Side-chain choices in a minibinder against CyaY

The target is the iron-sulfur cluster assembly protein CyaY: MSLTEARFHDLVDALQEALEDAFDASDLDLDLENSGGVLTVRFDNGSQLIFSRQEPLRQLWLAARSGGFHFDYDENAGGWVCDANGEALPAMLARLTREQAGCEVDFGAL

The starting design is a minibinder of 73 residues: SEEEENFYVEEIVKELKKLDPKNSPVLDRALKEYKEAKTKEEKKAVVEKYKEELADSPYFAMLAKAMMQLINQ

Backbone model:
């Protein structure tokens, strides 16, 4: 079921805040920038994660070194789910962060 | 690095072509010009040129912000 525009933005804003908190709590030396609704995470090895909101589609887009991924918000599960493989965003982020930056970050609060 | 920056710009263009397939030839030209640009200022100019050329597309405006963040790093 499609989200309203306002709810979609509220959900993405909440997600971005939680991501910033998770990366800040990691004690890693990284850069976070949130500008114009786009959150960029740059690790000390120069690799990045980019979170953008695709409002016309009501999707979160994540660009990682391994590729671009789209997520739908699943109201029943209460979380973001990858539209290609059904994977929950927290599990996917833990894997991507490990693969891309060699870092362990706790995304359990997402 | 320039190689990693180009990778992410390529992914952004791939996303834009998915969202806005009628503009694929314009987006391919934009990527080519971006990769040919030698300085951050030239890359920014490419982004601004195509932001103006694709002003009617809501998709390019959203992702141009991501491209500018990549360049400024």
């Amino acid at each position: 079921m499609s989200l309203t525009e306002a709810r979609f933005h509220d959900l993405v804003d909440a997600l971005q805040e939680a991501l910033e908190d998770a990366f800040d709590a990691s004690d890693l030396d990284l850069d976070l920038e949130n500008s114009g609704g786009v959150l960029t995470v740059r690790f000390d090895n120069g690799s990045q994660l980019i979170f953008s909101r695709q409002e016309p589609l009501r999707q979160l887009w994540l660009a990682a070194r391994s590729g671009g991924f789209h997520f739908d918000y699943d109201e029943n599960a209460g979380g973001w789910v990858c539209d290609a493989n059904g994977e929950a965003l927290p599990a996917m982020l833990a894997r991507l962060t490990r693969e891309q930056a060699g870092c362990e970050v706790d995304f359990g609060a997402l | 690095s320039e190689e990693e920056e180009n990778f992410y710009v390529e992914e952004i263009v791939k996303e834009l072509k998915k969202l806005d397939p009628k503009n694929s030839p314009v987006l391919d030209r934009a990527l080519k010009e971006y990769k040919e640009a030698k300085t951050k200022e030239e890359k920014k100019a490419v982004v601004e040129k195509y932001k103006e050329e694709l002003a009617d597309s809501p998709y390019f405006a959203m992702l141009a912000k991501a491209m500018m963040q990549l360049i400024n790093q």

The site lies mainly on the face of the target's β-sheet. Target residues Val38, Ile50, Trp61 and Ala63 form a hydrophobic surface, bordered by the polar Arg42, Gln48, Gln54 and His70, by Arg65 in a loop, and by Pro56 and Leu57 in a helical segment. The binder covers it with helices 1 and 4. Below, target residues are always identified as such, and all others belong to the binder.

All structures and effects on binding described here come from a structure prediction model, not from laboratory measurement. Each mutant is made from and compared with the incumbent, the best design so far.

The first mutant carries p.Tyr8Ile and is predicted to bind much more weakly. In the incumbent, Tyr8 on helix 1 lies against target Gln48, Ile50, Ala63 and Ala64 and hydrogen bonds to the target backbone at Gln48 and Arg65. Isoleucine is hydrophobic but has neither the ring nor the hydroxyl, which probably accounts for the loss. The mutant cannot be placed reliably on the target, so its own contacts are unknown.

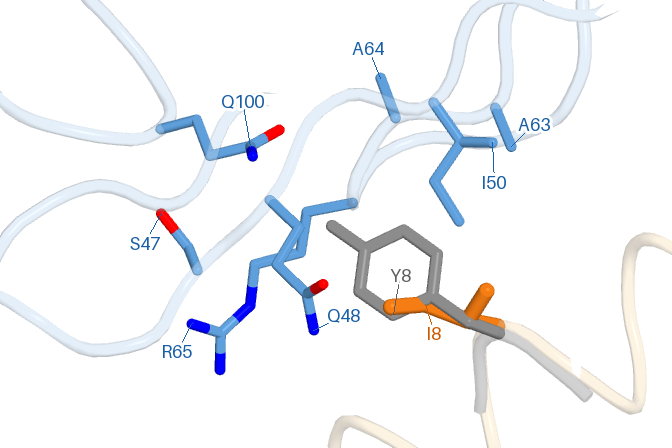
The edit p.Tyr8Ile laid onto the incumbent's pose, with the old side chain gray, the new one orange and target residues, including Gln48, Ile50 and Arg65, blue. Throughout, dashed lines are the polar contacts of just the one model drawn; the text counts only contacts that most of the models share.

With p.Glu15His and p.Leu70Trp together, the modelled interaction gets weaker. Glu15 on helix 1 rests on target Trp61 and hydrogen bonds to target His70, while Leu70 on helix 4 meets target Ile50. Histidine may fail to reproduce the hydrogen bond, or tryptophan may be too bulky. No dependable pose emerges, and neither edit can be singled out.

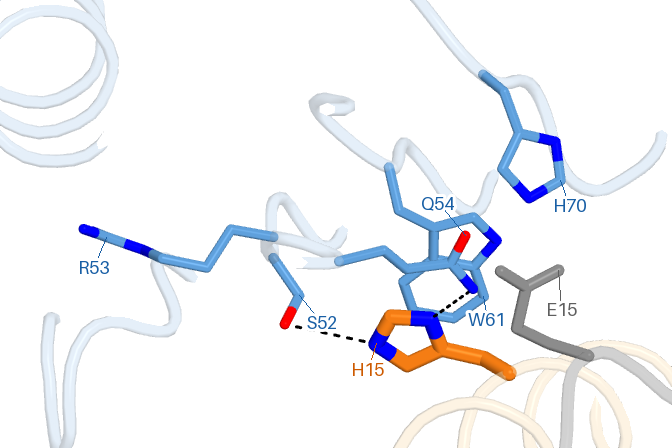
The edit p.Glu15His beside target Gln54, Trp61 and His70.

The edit p.Glu4Arg is predicted to diminish binding greatly. Glu4, near the start of helix 1, touches target Ser47 and forms a salt bridge with target Arg65. The mutant's placement is uncertain, but reversing the charge would turn that attraction into repulsion, a likely cause of the loss.

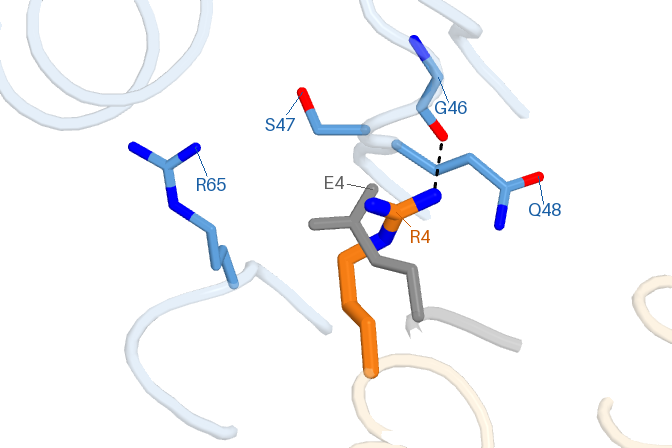
The edit p.Glu4Arg with target Ser47 and Arg65.

A mutant combining p.Phe7Asn and p.Lys65Leu is expected to be a far weaker binder. Phe7 on helix 1 lies against target Arg65, and the binder's own Lys65, on helix 4, against target Gly36. An aromatic ring offers arginine a broad surface that asparagine cannot supply. That may be the problem, although the complex is poorly defined and the leucine could also contribute.

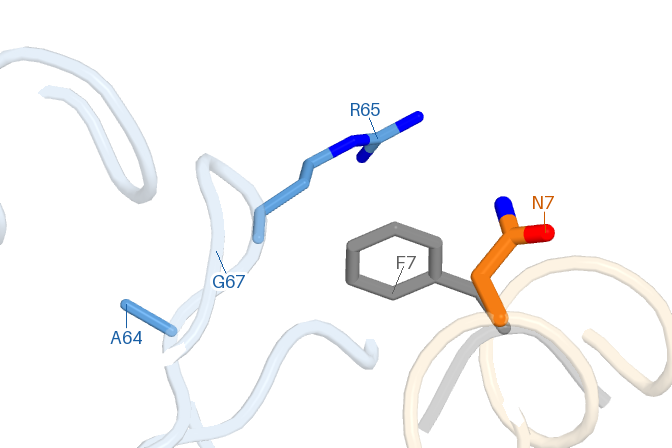
The edit p.Phe7Asn laid onto the incumbent's pose, near target Ala64, Arg65 and Gly67.

Pairing p.Phe7Glu with p.Glu15Asp makes the modelled interaction much weaker. The ring beside target Arg65 is again removed, and the acid that reaches target His70 is shortened by one carbon. There is no trustworthy pose to inspect, but any attraction between the new glutamate and the arginine appears too small to compensate.

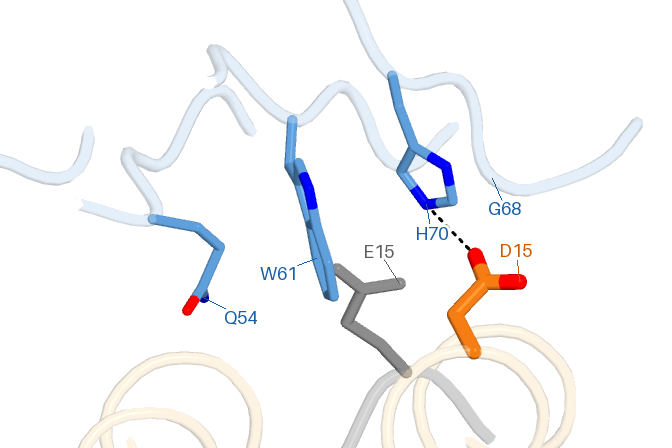
The edit p.Glu15Asp with target Trp61, Gly68 and His70.

The mutant with p.Ile12Glu and p.Glu15Ser is predicted to bind far more weakly. Both original residues lean on target Trp61 from helix 1. Glutamate at position 12 would bring a charge onto a hydrophobic surface, and serine is probably too short to reach target His70. Either could explain why no convincing complex is found.

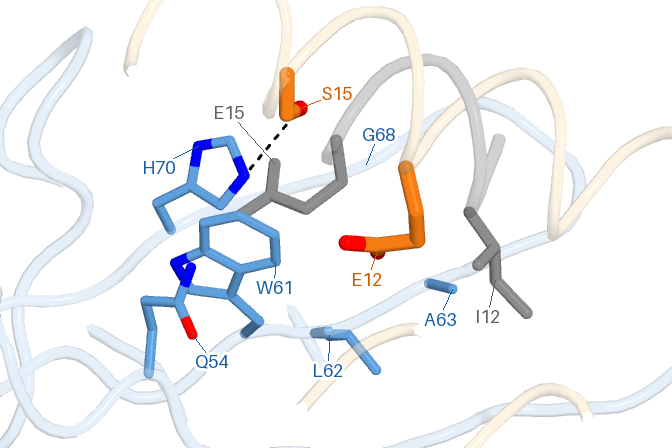
The edits p.Ile12Glu and p.Glu15Ser near target Trp61, Ala63 and His70.

Together, p.Glu4Tyr and p.Tyr8His are predicted to diminish binding sharply. The first removes the charge that pairs with target Arg65, and the second puts a smaller, more polar ring where tyrosine covers target Ile50 and Ala63. The binding geometry becomes uncertain, and the share due to each edit is unknown.

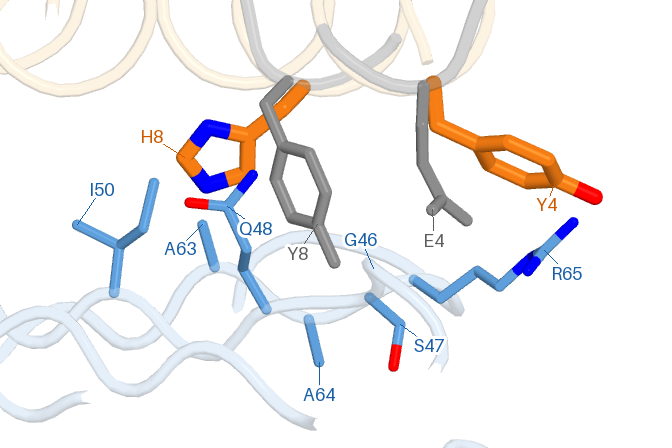
The edits p.Glu4Tyr and p.Tyr8His laid onto the incumbent's pose, with target Gln48, Ile50 and Arg65.

With p.Tyr8Glu alone, the design is expected to be a much weaker binder. Glutamate cannot donate a hydrogen bond as the tyrosine hydroxyl does, and its charge would be costly to bury against target Ile50 and Ala63. This reasoning rests on the old contacts, since the mutant has no reliable pose.

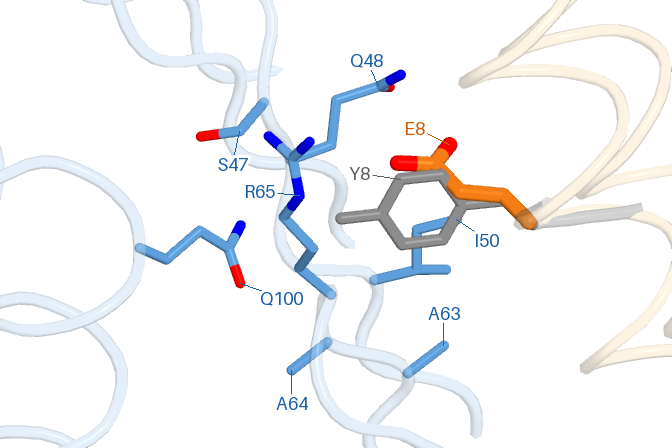
The edit p.Tyr8Glu overlaid on the incumbent's pose, among target Gln48, Ile50 and Ala63.

The edit p.Ala66Val is predicted to boost binding. Ala66 on helix 4 only grazes target Val38 and Ile50, whereas valine sits firmly against both, so its two extra methyl groups probably fill a hydrophobic gap. Elsewhere, Tyr8 gains contact with target Arg65 and Met62 with target Arg53, while Glu11 loses its hydrogen bond to the backbone of target Gly68 and Lys18 leaves target His70. This mutant becomes the incumbent.

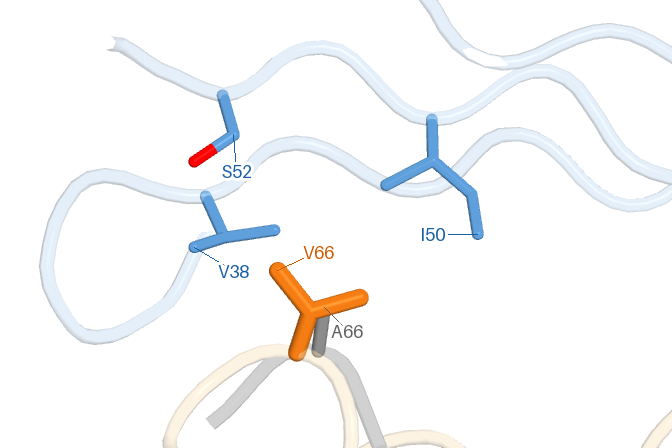
The edit p.Ala66Val facing target Val38, Ile50 and Ser52.

On this background, p.Gln73Ser weakens the modelled interaction. Gln73, the binder's C-terminal residue, hydrogen bonds to target Arg42 and Gln48. Serine makes neither bond and merely brushes the arginine, suggesting that the position needs length as well as polarity.

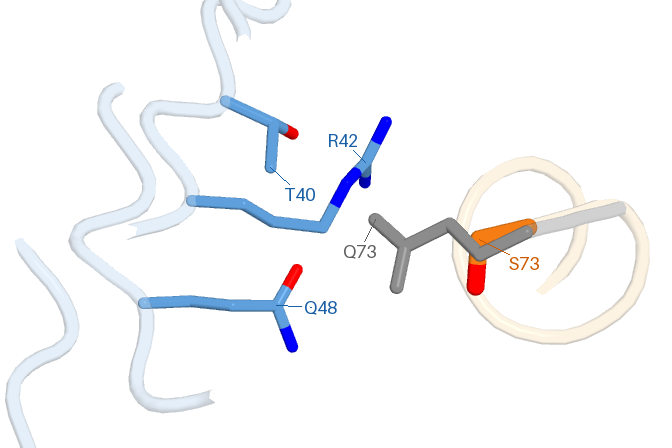
The edit p.Gln73Ser with target Thr40, Arg42 and Gln48.

The p.Leu70Val mutant is predicted to bind much more weakly. In the incumbent, Leu70 touches target Gln48 and Ile50 only lightly, and valine keeps just the light contact with the latter. Tyr8 also loses its packing against target Arg65, and Gln69 its hydrogen bond to the backbone of target Ser35. The local change hardly explains so large an effect, though a shorter, β-branched residue may alter how helix 4 sits.

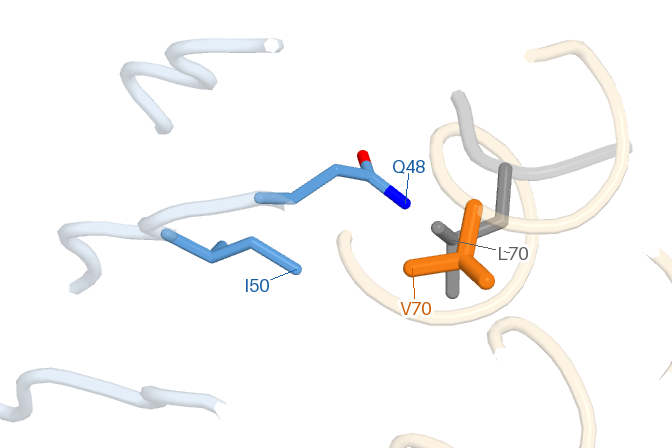
The edit p.Leu70Val beside target Gln48 and Ile50.

When p.Tyr8Ile is combined with p.Val66Ile, the modelled interaction gets far weaker. The edits remove the tyrosine that bonds to the backbone of target Gln48 and enlarge the residue against target Val38 and Ile50, leaving no well-defined complex. Because p.Tyr8Ile alone is already very damaging in the starting design, the result says little about isoleucine at position 66.

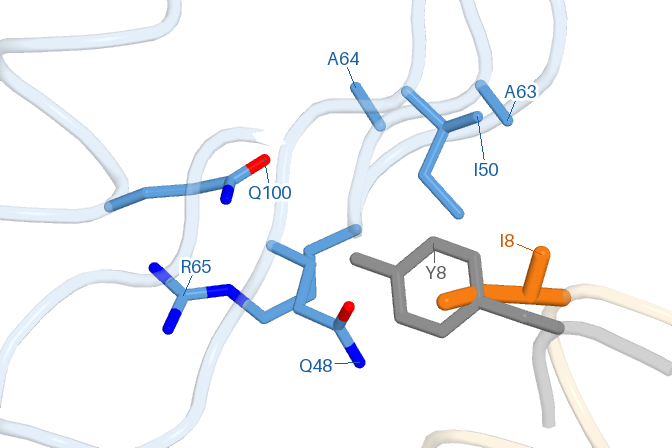
The edit p.Tyr8Ile with target Gln48, Ile50, Ala63 and Arg65.

Introducing p.Tyr8Arg is predicted to diminish binding severely. Arginine is long and can donate hydrogen bonds, but it would set a positive charge on target Ile50 and next to target Arg65. Its actual position is unresolved. Taken with isoleucine and glutamate, it suggests that this site prefers a neutral aromatic ring with a polar tip.

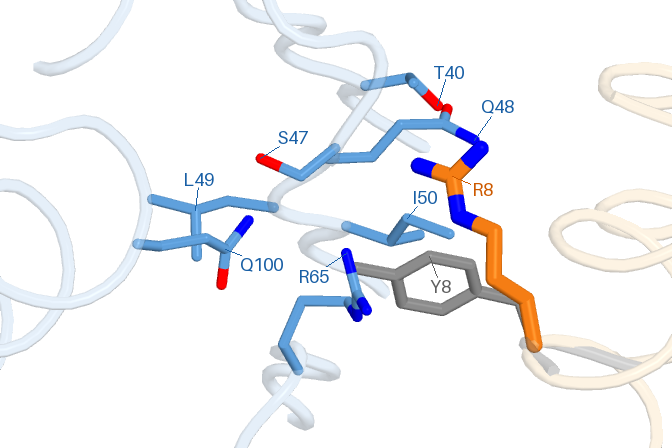
The edit p.Tyr8Arg laid onto the incumbent's pose, near target Gln48, Ile50 and Arg65.

The mutant carrying p.Met62Phe and p.Leu70Phe is expected to be a much weaker binder. On helix 4, position 62 exchanges contact with target Arg53 for target Ser52 and Trp61, and Phe70 presses on target Ile50. Leu19 gains contact with target Trp61, but Ile12 and Leu63 lose theirs, and Gln73 loses its hydrogen bond to target Gln48. One or both rings may be making their contacts at the expense of their neighbours.

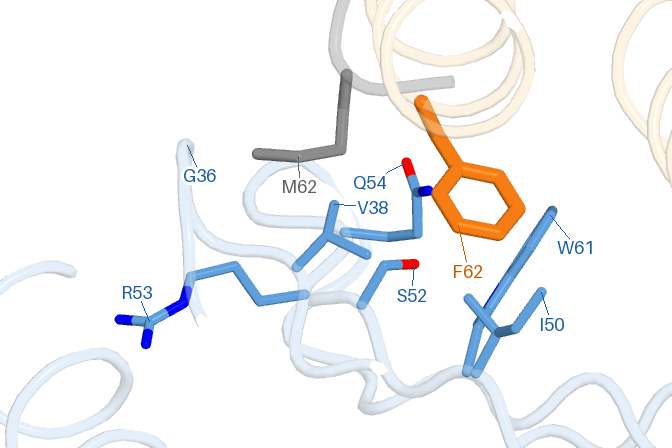
The edit p.Met62Phe among target Ser52, Arg53 and Trp61.

With p.Gln69Ile, predicted binding is essentially unchanged. Gln69 on helix 4 lies against target Glu33 and Val38 and hydrogen bonds to target Thr40 and the backbone of target Ser35. Isoleucine simply rests on target Ser35 and Val38, while Tyr8 loses contact with target Arg65 and Lys65 with target Gly36. Hydrophobic packing seems to offset the losses, and the edit is not carried forward.

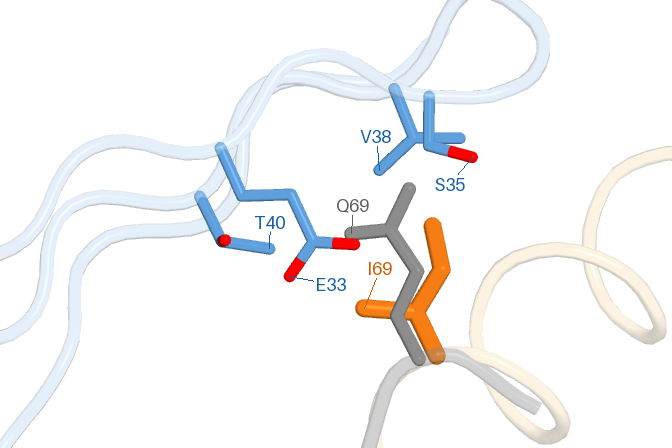
The edit p.Gln69Ile with target Glu33, Ser35, Val38 and Thr40.

A mutant combining p.Glu11Ile and p.Ala61Pro is predicted to bind more tightly. Glu11 on helix 1 scarcely reaches target Trp61, Gly67 and Gly68, whereas isoleucine settles against the first two. Binder position 61, early in helix 4, makes no consistent target contact as either residue, yet nearby Tyr59 gains contact with target Gln54 and Leu57 and bonds to that glutamine through its own backbone. The benefit could come from the added hydrophobic surface, from proline adjusting the helix, or from both. Both edits pass into the new incumbent.

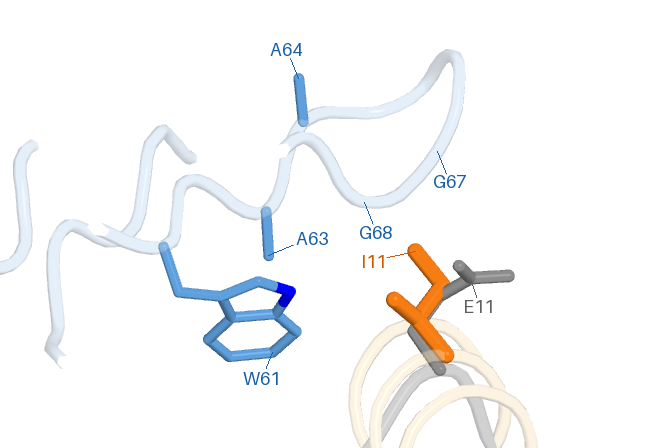
The edit p.Glu11Ile near target Trp61, Gly67 and Gly68.

After p.Leu19Trp, the modelled interaction gets weaker. Leu19, at the end of helix 1, meets target Gln54 and Leu57. Tryptophan keeps these contacts and adds target Trp61 and His70, and Glu4 gains packing against target Arg65, but Ile11 parts from target Trp61. The contacts do not clearly explain the decline, although the large ring may crowd the site.

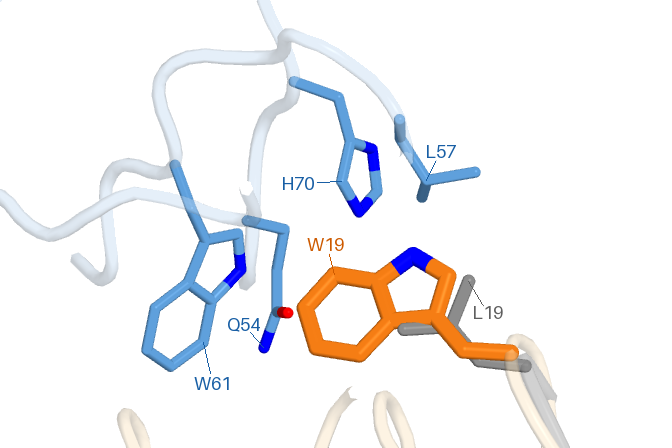
The edit p.Leu19Trp with target Gln54, Leu57, Trp61 and His70.

The p.Leu16Ile mutant is expected to be a much stronger binder. Leu16 on helix 1 has no persistent contact with the target, but isoleucine reaches target Trp61. Packing around that ring reorganizes: Leu19 joins it, while Ile11, Ile12 and Leu63 leave it. Ile12 now meets target Ala63, and Met62 gains target Ser52. Since leucine and isoleucine are isomers, the gain probably reflects a better fit of shape. This mutant becomes the incumbent.

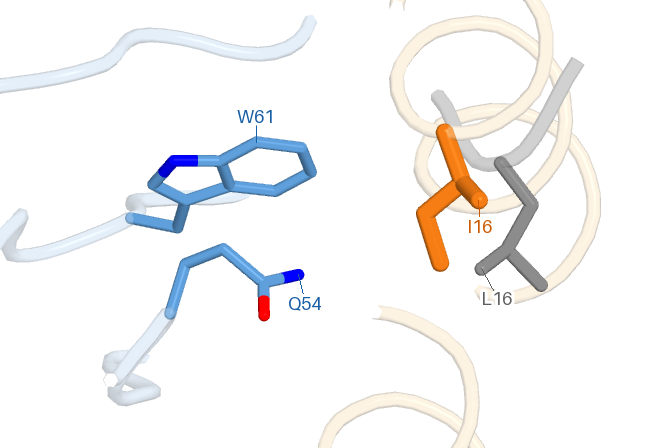
The edit p.Leu16Ile beside target Gln54 and Trp61.

The edit p.Ile12Phe leaves the modelled interaction about as strong as before. Phenylalanine keeps the contact with target Ala63 and adds target Ile50 and Trp61. Ile11 also reaches target Ala63, but Val66 loses target Ile50. The ring appears to redistribute packing without improving it, and the incumbent stays.

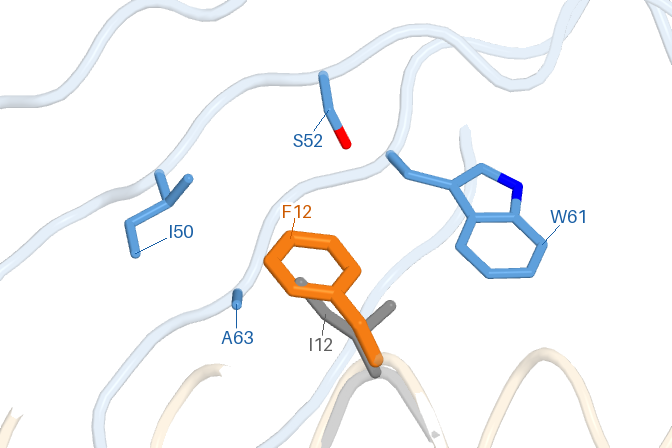
The edit p.Ile12Phe among target Ile50, Trp61 and Ala63.

The best design of the series carries p.Glu11Ile, p.Leu16Ile, p.Ala61Pro and p.Ala66Val. Its interface is modelled with confidence, and it is predicted to bind far more tightly than the starting design.

Its sequence is: SEEEENFYVEIIVKEIKKLDPKNSPVLDRALKEYKEAKTKEEKKAVVEKYKEELADSPYFPMLAKVMMQLINQ

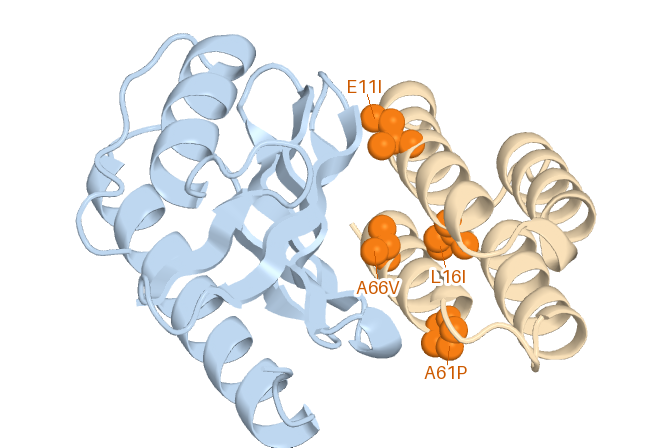
The whole final complex, with the target pale blue, the binder pale orange and the side chains that differ from the start as orange spheres.

Against CyaY, the predictions favor closely fitted hydrophobic side chains over the sheet. Valine at binder position 66 covers target Val38 and Ile50, while Ile16, Leu19 and Met62 gather around target Trp61. Position 12 accepts isoleucine or phenylalanine, and position 70 prefers leucine to valine. Ile11 and Pro61 are supported only as a pair. Tyr59 covers target Gln54, Pro56 and Leu57, although no mutant tests it.

Around this centre, the predictions favor tyrosine at position 8 for its packing and its bond to the target backbone, an acid at position 4 for target Arg65, and a long polar side chain at position 73 for target Arg42 and Gln48. Phe7 and Glu15 seem worth keeping, on the evidence of paired edits alone, while position 69 tolerates glutamine or isoleucine. The changes to avoid are replacing Tyr8, placing positive charge beside target Arg65, shortening residue 70 or 73, and adding large rings at position 19 or at 62 and 70 together, where new contacts come with weaker predicted binding.